# Reading a nanobody interface, swap by swap

The surface this nanobody covered had two textures: helices bearing greasy side chains with charged ones nearby, and a neighbouring loop rich in acidic residues. It belongs to a helix-turn-helix domain-containing protein from Streptomycetaceae.

Target: MPRTQQSPAQFVASGDWPDVELAEDAPPEAVVGLAFVLRLRGELAERSWSARELGRQAGVAHTTINRLLAGEVLPDVATIVRLEVALRIDLYPAGLWAELADKGE

Starting nanobody: QVQLVESGGGLVQPRGSLRLSCAASGFLFELATMSWYRQAPGKEREMVSTIRPAGGKTNYSDSVKGRFTISRDNAKNTVYLHMNSLKPEDTAVYYCNARYLGRNPWGQGTQVTVSS

In silico complex, binder last:
């Protein structure tokens, strides 16, 4: 399994992660990964929390959080749940599948 | 379906101010780069300003720097163009544009006319 297909940041067409436009042919998981990162970054900024503080609150290693924020990996289900419970918000972009299923039009 | 609807255009005196709005629907607005373009009679459509999704990084054409401000409200799915110190050369149809997943939809435009 190629690591490049699991790294959203490898599909950037322009800009500086995560303030970017993804390549037209970016896989759906890269789009999901970008949306996740934008939401997570926004919430951390609102709370003035570091990755270390979030890691303490959610029981997730801060190095994992840093890699997620950098777009180097996708979160697994356990990580998504822990972060959402700790932050009391939705990080997974529910409903995005509908847009992605209609892609290319 | 994707829709972009501009509003706020009109007739304004030189050195006046105007705020344009573009209401967006049918896509995840938070993931899109939003832009304003304008087209004066007999001229090509030109970029006025852009605002990126994350961090809201902005860019402006040289002709509007310092006078225009782009902003976005992701909760309302709306992008704004605040235009100050308007000049007759700002007269144009202003178009809202989104770039999202290889799609590049346009609004139908709103007329701004600056005359004494």
């Amino acid at each position: 399994m190629p690591r490049t297909q699991q790294s959203p940041a490898q599909f950037v067409a322009s800009g500086d992660w995560p303030d970017v436009e993804l390549a037209e042919d970016a896989p759906p998981e890269a789009v999901v990964g970008l949306a996740f990162v934008l939401r997570l970054r926004g919430e951390l900024a609102e709370r003035s929390w570091s990755a270390r503080e979030l890691g303490r609150q959610a029981g997730v290693a801060h190095t994992t959080i840093n890699r997620l924020l950098a777009g180097e990996v996708l979160p697994d289900v356990a990580t998504i749940v822990r972060l959402e419970v700790a932050l009391r918000i939705d990080l997974y972009p529910a409903g995005l599948w509908a847009e992605l299923a209609d892609k290319g039009e | 379906q994707v829709q972009l609807v501009e509003s706020g255009g009109g007739l304004v005196q030189p050195r006046g101010s105007l705020r344009l709005s573009c209401a967006a629907s049918g896509f995840l607005f938070e993931l899109a780069t939003m832009s304003w373009y304008r087209q004066a009679p007999g001229k090509e459509r030109e970029m006025v300003s852009t605002i990126r999704p994350a961090g809201g990084k902005t860019n402006y054409s040289d002709s509007v720097k310092g006078r225009f401000t782009i902003s976005r409200d992701n909760a309302k799915n709306t992008v704004y163009l605040h235009m100050n110190s308007l000049k007759p050369e700002d007269t144009a149809v202003y178009y809202c544009n989104a770039r999202y997943l290889g799609r590049n939809p346009w609004g139908q435009g709103t007329q701004v006319t600056v005359s004494s």

Every structure and outcome here was computed, with designs judged at their predicted interface, and nothing was measured. Residues are numbered sequentially along each chain, not by an antibody scheme. All swaps are in the nanobody's binding loops, CDR1 to CDR3, and each variant was built on and compared with the best design so far.

## 1. L31V/G55T

L31 in CDR1 rested against the target's L34 and A35, while G55 in CDR2 made no lasting contact. Predicted binding was about unchanged, so the starting design stayed. The smaller valine reached the same helix residues, and T55 hydrogen-bonded to the target's D19. That new bond brought no net gain in this pairing.

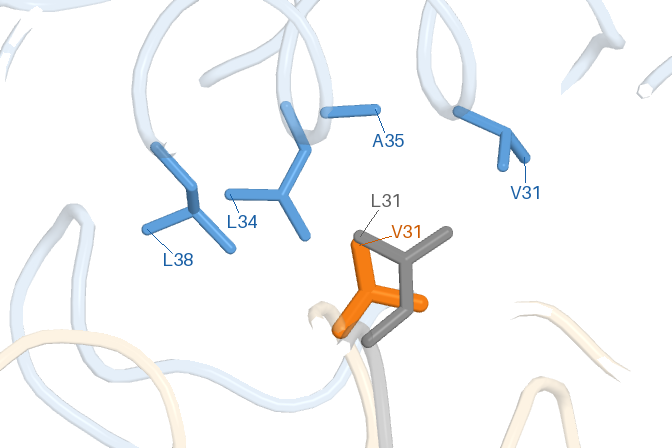
L31V beside the target's V31, L34, A35 and L38, with the old side chain gray, the new one orange and target residues blue. In every panel, a dashed line is a polar contact in that particular model; a bond that most other predictions lack is treated as absent in the text.

## 2. F27K/L31K

In CDR1, F27 only grazed the target's E99, and L31 lay against its L34 and A35. The swaps were expected to hurt and were dropped. The variant could not be placed on the target with confidence. A charged lysine probably suits that greasy helix patch poorly, though either swap could be responsible.

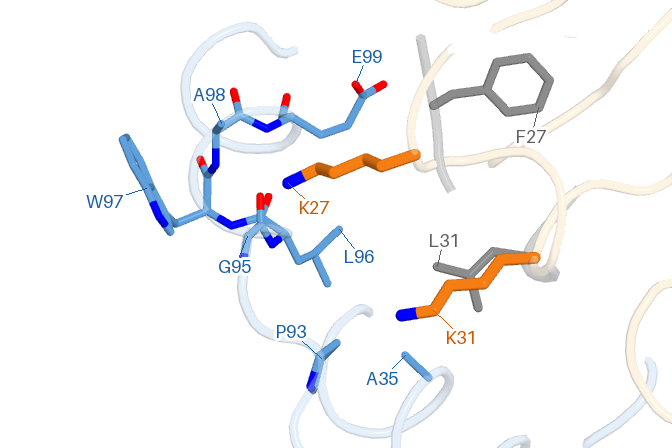
L31K and F27K laid onto the earlier design's pose, near the target's A35, L96 and E99.

## 3. T33H

T33 in CDR1 hydrogen-bonded to the target's E21. Histidine made no real difference to predicted binding and was not kept. It lost the bond but leaned against the target's V20 and E21, apparently an even trade.

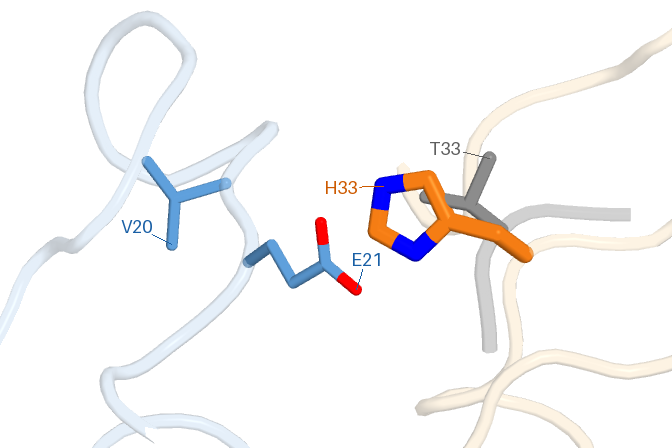
T33H with the target's V20 and E21.

## 4. R52N/Y100G

R52 in CDR2 lay along the target's D19, and Y100 in CDR3 along its E99. This pair was predicted to diminish binding and was set aside. No reliable pose emerged. Shrinking two large side chains may have removed support at both ends of the site.

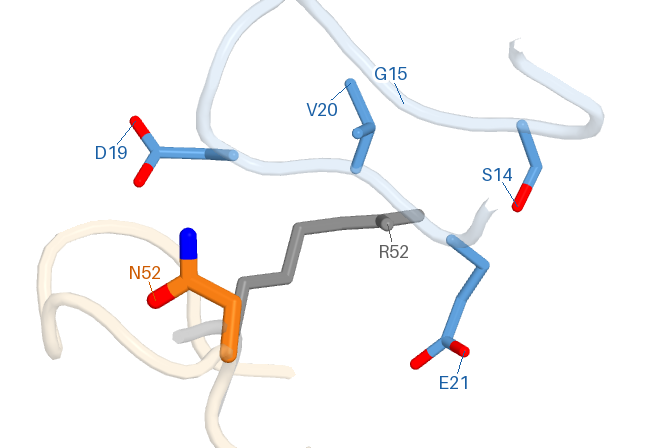
R52N near the target's S14, D19 and E21.

## 5. L31I/A54G

L31 touched the target's L34 and A35, and A54 in CDR2 touched its D19 and L38. Together the swaps were predicted to boost binding, making this the best design so far.

Isoleucine kept the helix contacts. The backbones of G54 and nearby G56 now hydrogen-bonded to the target's D19, although the nanobody's R99 no longer nestled against the target's E21. Glycine allows backbone shapes that alanine resists, which may have let CDR2 settle around the aspartate, but neither swap was tested alone.

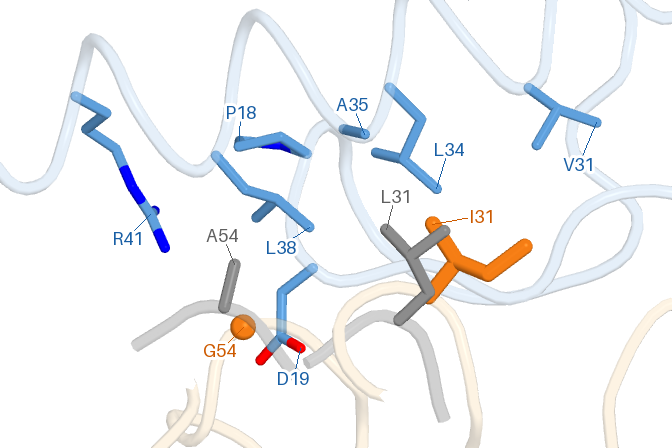
L31I and A54G with the target's D19, L34, A35 and L38.

## 6. R52D/Y100E

R52 now bonded to the backbone of the target's S14 and touched its D19, while Y100 hydrogen-bonded to its E99. The variant was expected to hurt binding badly and was discarded. Its pose was too uncertain to read. Each swap put a negative charge where an acidic target residue had been the partner, so repulsion is a plausible cause.

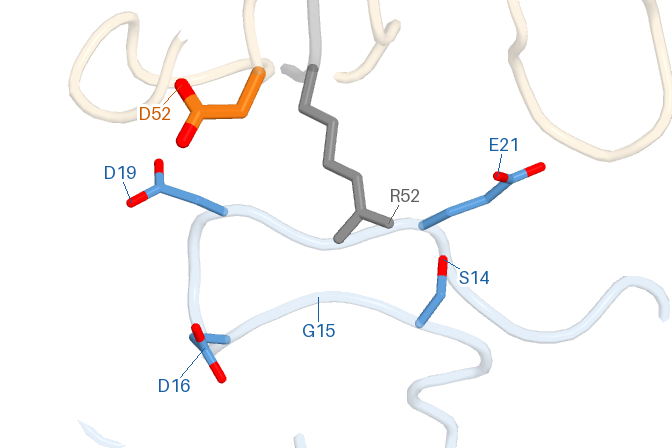
R52D near the target's S14, D16 and D19.

## 7. L28D

L28 in CDR1 sat against the target's P93 and L96. On its own, aspartate was predicted to diminish binding, so leucine stayed.

D28 made a backbone hydrogen bond to the target's E99 but gave up the greasy contacts. Elsewhere the interface shifted: despite some gains, I31 left the target's L34, and G54 lost its bond to the target's D19. Position 28 appeared to need a nonpolar side chain.

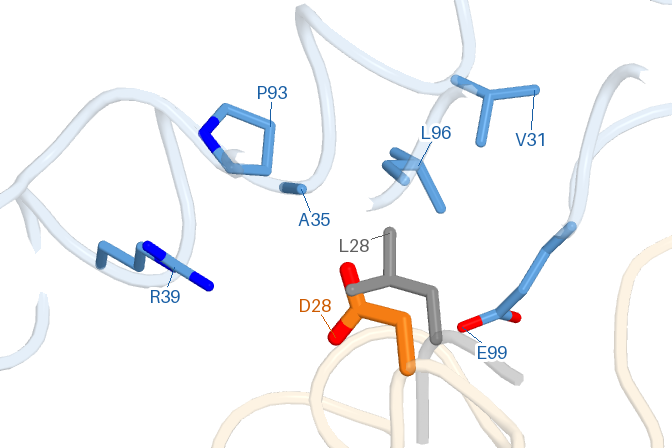
L28D with the target's P93, L96 and E99.

## 8. L28V/K57M

L28 touched the target's P93 and L96, and the backbone of K57 in CDR2 bonded to its D19. Binding was expected to stay much the same, and neither swap was adopted.

Valine met the target's L96 and E99, while methionine kept the backbone bond and lay against D19. Y100 lost its hydrogen bond to the target's E99. In this pairing, a smaller nonpolar residue seemed adequate at 28.

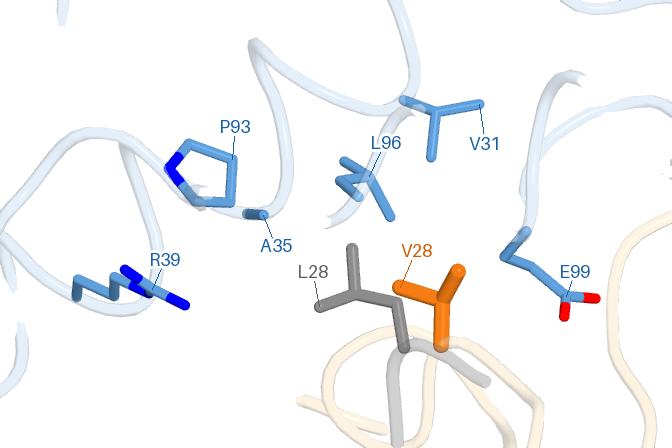
L28V with the target's P93, L96 and E99.

## 9. F27P/R52L

F27 merely brushed the target's E99, while R52 engaged its S14 backbone and D19. The predicted boost to binding was large, and this became the best design so far.

Proline tucked against the target's G95 and L96, and leucine kept the D19 contact without the S14 bond. The nanobody's L28, I31 and K57 also reached the target's E99, V31 and D16, respectively. Proline's compact ring may have fitted the helix and stiffened CDR1, though the credit cannot be divided between the swaps.

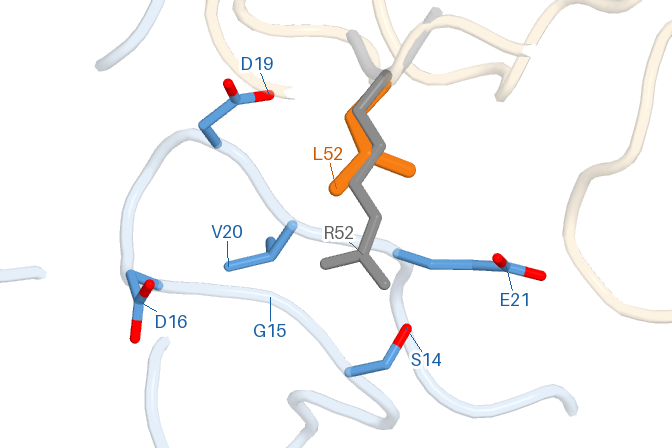
R52L with the target's S14, D16 and D19.

## 10. K57D/Y100W

K57 formed a salt bridge with the target's D16 and touched its G15 and D19. Y100 hydrogen-bonded to the target's E99. These swaps were predicted to diminish binding sharply and were rejected.

D57 put a negative charge beside the target's D16, probably turning attraction into repulsion. Tryptophan, which lacks tyrosine's hydroxyl, found no stable partner, and the CDR1 contacts shifted too.

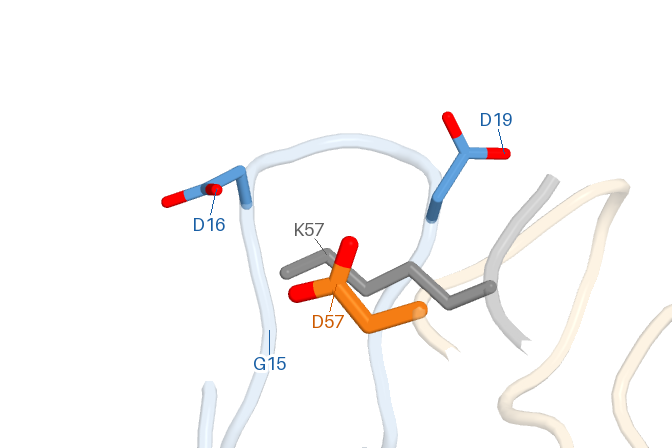
K57D with the target's G15, D16 and D19.

## 11. L28N/P53N

L28 lay among the target's L96, E99 and L100, and P53 in CDR2 touched its V20. The two asparagines were expected to hurt a great deal and went no further.

N53 bonded to the backbone of the target's P18 and V20, but N28 kept only L96. P27 also slipped off the target's L96, and I31 off its V31. The new hydrogen bonds apparently could not make up for the lost nonpolar contact.

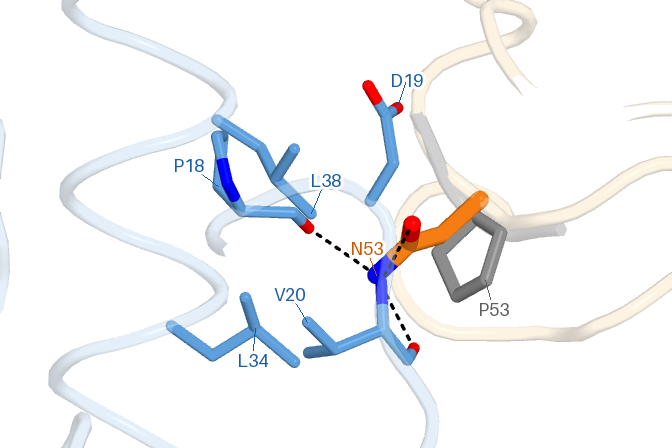
P53N with the target's P18, D19, V20 and L38.

## 12. G55T

G55 only skimmed the target's D19. Threonine was expected to help, and it joined the best design so far.

T55 pressed against D19 and hydrogen-bonded to it through both backbone and side chain, a natural role for a hydroxyl beside a carboxylate. In CDR3, L101 gained contact with the target's E21 and L22, while T33 lost its bond to E21. The same swap had brought no net gain in variant 1, so either L31V masked it there or it needed the intervening changes.

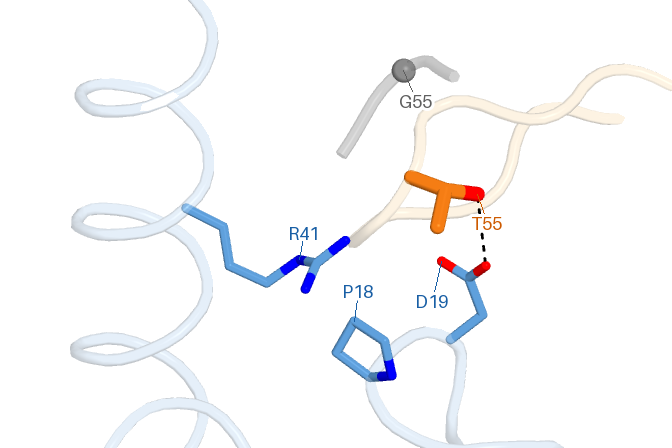
G55T with the target's P18, D19 and R41, the old binder laid onto the new pose.

## 13. L52Q/Y100F

L52 rested on the target's D19, and Y100 hydrogen-bonded to its E99. A drop in binding was predicted, and both original residues stayed. Glutamine still touched D19, but phenylalanine lost the E99 bond and only grazed the target's E21. The missing hydroxyl is a reasonable suspect, although variant 8 lost that bond without a net cost.

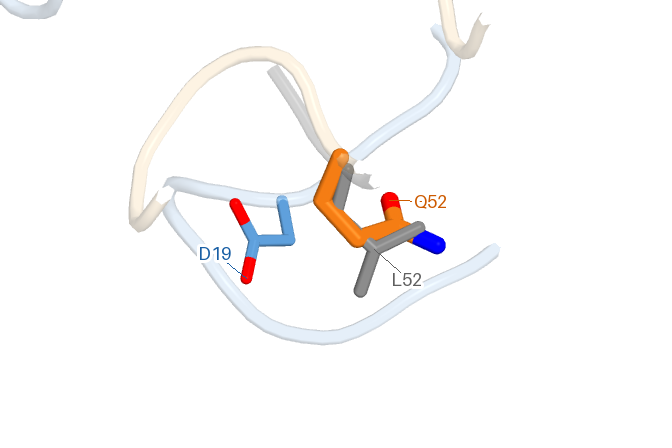
L52Q with the target's D19.

## 14. P27A/T55L

P27 fitted against the target's G95, L96 and E99, while T55 gripped its D19. This variant was expected to hurt and was passed over.

Alanine kept L96 and made a backbone bond to E99, but lost G95. Leucine, with no hydroxyl to offer, left D19 for the target's R41. Backbone bonds from G54 to the target's D19, and from L101 and G102 to its E21, also vanished, suggesting a looser hold on the acidic loop.

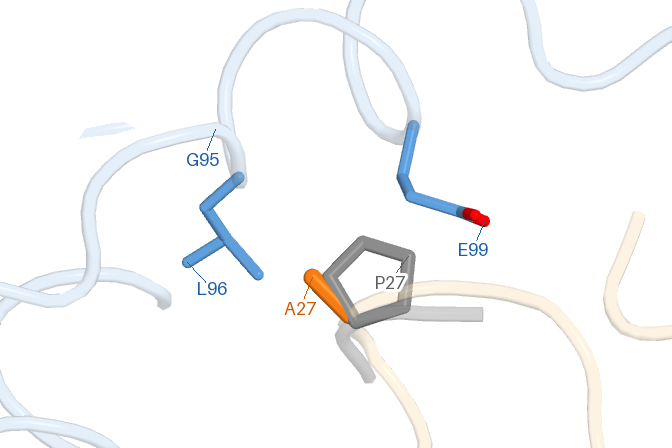
P27A with the target's G95, L96 and E99.

## 15. P27F/L28I

P27 touched the target's G95, L96 and E99, and L28 shared the last two. The swaps were predicted to diminish binding greatly and were not retained.

Isoleucine preserved leucine's contacts and added a backbone bond to E99. Phenylalanine once again hardly reached the target, and L101 lost its bond to the target's E21. That points to the missing proline as the likelier cause, without proving it.

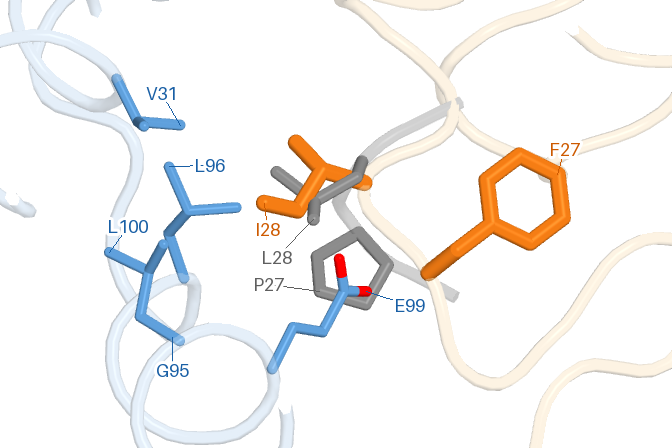
L28I and P27F with the target's G95, L96, E99 and L100.

## 16. E30Y/T55N

E30 in CDR1 touched the target's A35 and formed a salt bridge with its R39, while T55 held its D19. The pair was expected to hurt substantially and was abandoned.

Tyrosine lay against the target's A35 and L38 but could not replace the charge pairing. Asparagine kept only the backbone bond to D19, and L52 and G54 let go of that residue. Weakening both polar anchors probably outweighed the contacts gained elsewhere.

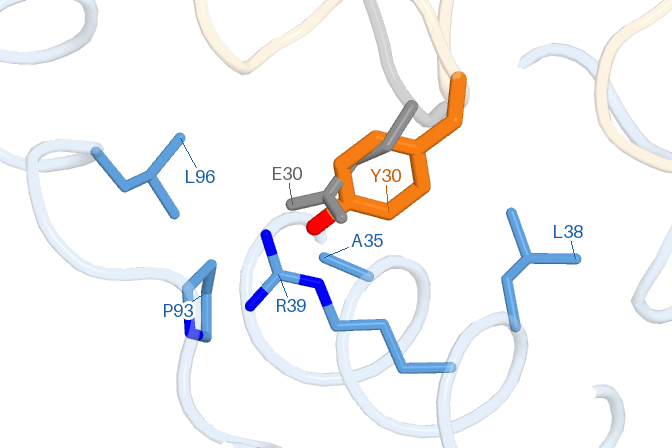
E30Y with the target's A35, L38 and R39.

## 17. I31V/Y100T

I31 spanned the target's L34, A35 and L38, and Y100 bonded to its E99. Predicted binding fell steeply, so the best design so far stood.

Valine no longer reached L38, and threonine had no steady partner, perhaps because its hydroxyl sits on too short a side chain. CDR2 also lost part of its hold on the target's D19. Since valine had been tolerated in variant 1, it cannot simply be blamed here.

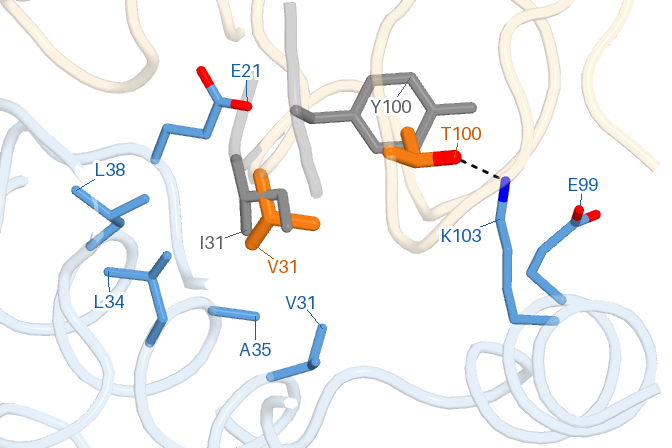
I31V and Y100T with the target's L34, A35, L38 and E99.

## 18. P27N/Y100E

P27 sat against the target's G95, L96 and E99, and Y100 hydrogen-bonded to that same E99. The swaps were predicted to diminish binding markedly and were left out.

Asparagine kept contact with G95 and L96 and added hydrogen bonds. Glutamate, however, made no lasting contact, plausibly repelled by the target's E99, and L101 lost its bond to the target's E21.

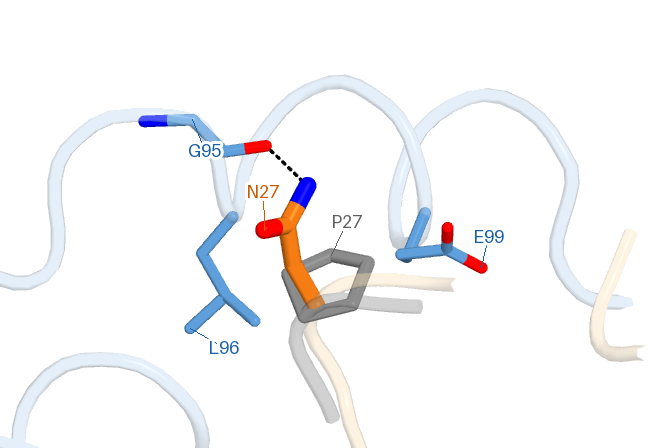
P27N with the target's G95, L96 and E99.

## What this target wants

The best design overall was variant 12, carrying F27P/L31I/R52L/A54G/G55T. It had a confidently modelled interface and was predicted to bind far better than the start.

Final nanobody: QVQLVESGGGLVQPRGSLRLSCAASGPLFEIATMSWYRQAPGKEREMVSTILPGTGKTNYSDSVKGRFTISRDNAKNTVYLHMNSLKPEDTAVYYCNARYLGRNPWGQGTQVTVSS

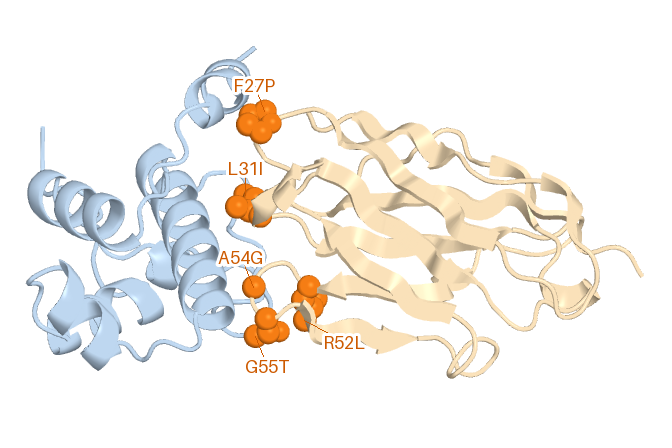
The final complex, with the target pale blue, the nanobody pale orange and side chains that differ from the start as orange spheres.

On the helices, the predictions favored nonpolar CDR1 side chains: proline at 27 against the target's G95 and L96, leucine at 28 on its L96, and isoleucine at 31 across its L34, A35 and L38. They also favored keeping E30 opposite the target's R39.

At the acidic loop, they favored hydrogen-bond donors. G54 and T55 held the target's D19, with L52 alongside, while R99 and the backbones of L101 and G102 held its E21. The target's E99 paired with the nanobody's Y100, R103 and V2 backbone. Every variant that replaced Y100 fared worse, though always with a second swap present.

The predictions argued against aspartate at 28 and, less directly, against asparagine there, lysine at 31, and acidic residues at 52, 57 or 100. Extra hydrogen bonds did not rescue variants that gave up greasy contacts on the helices.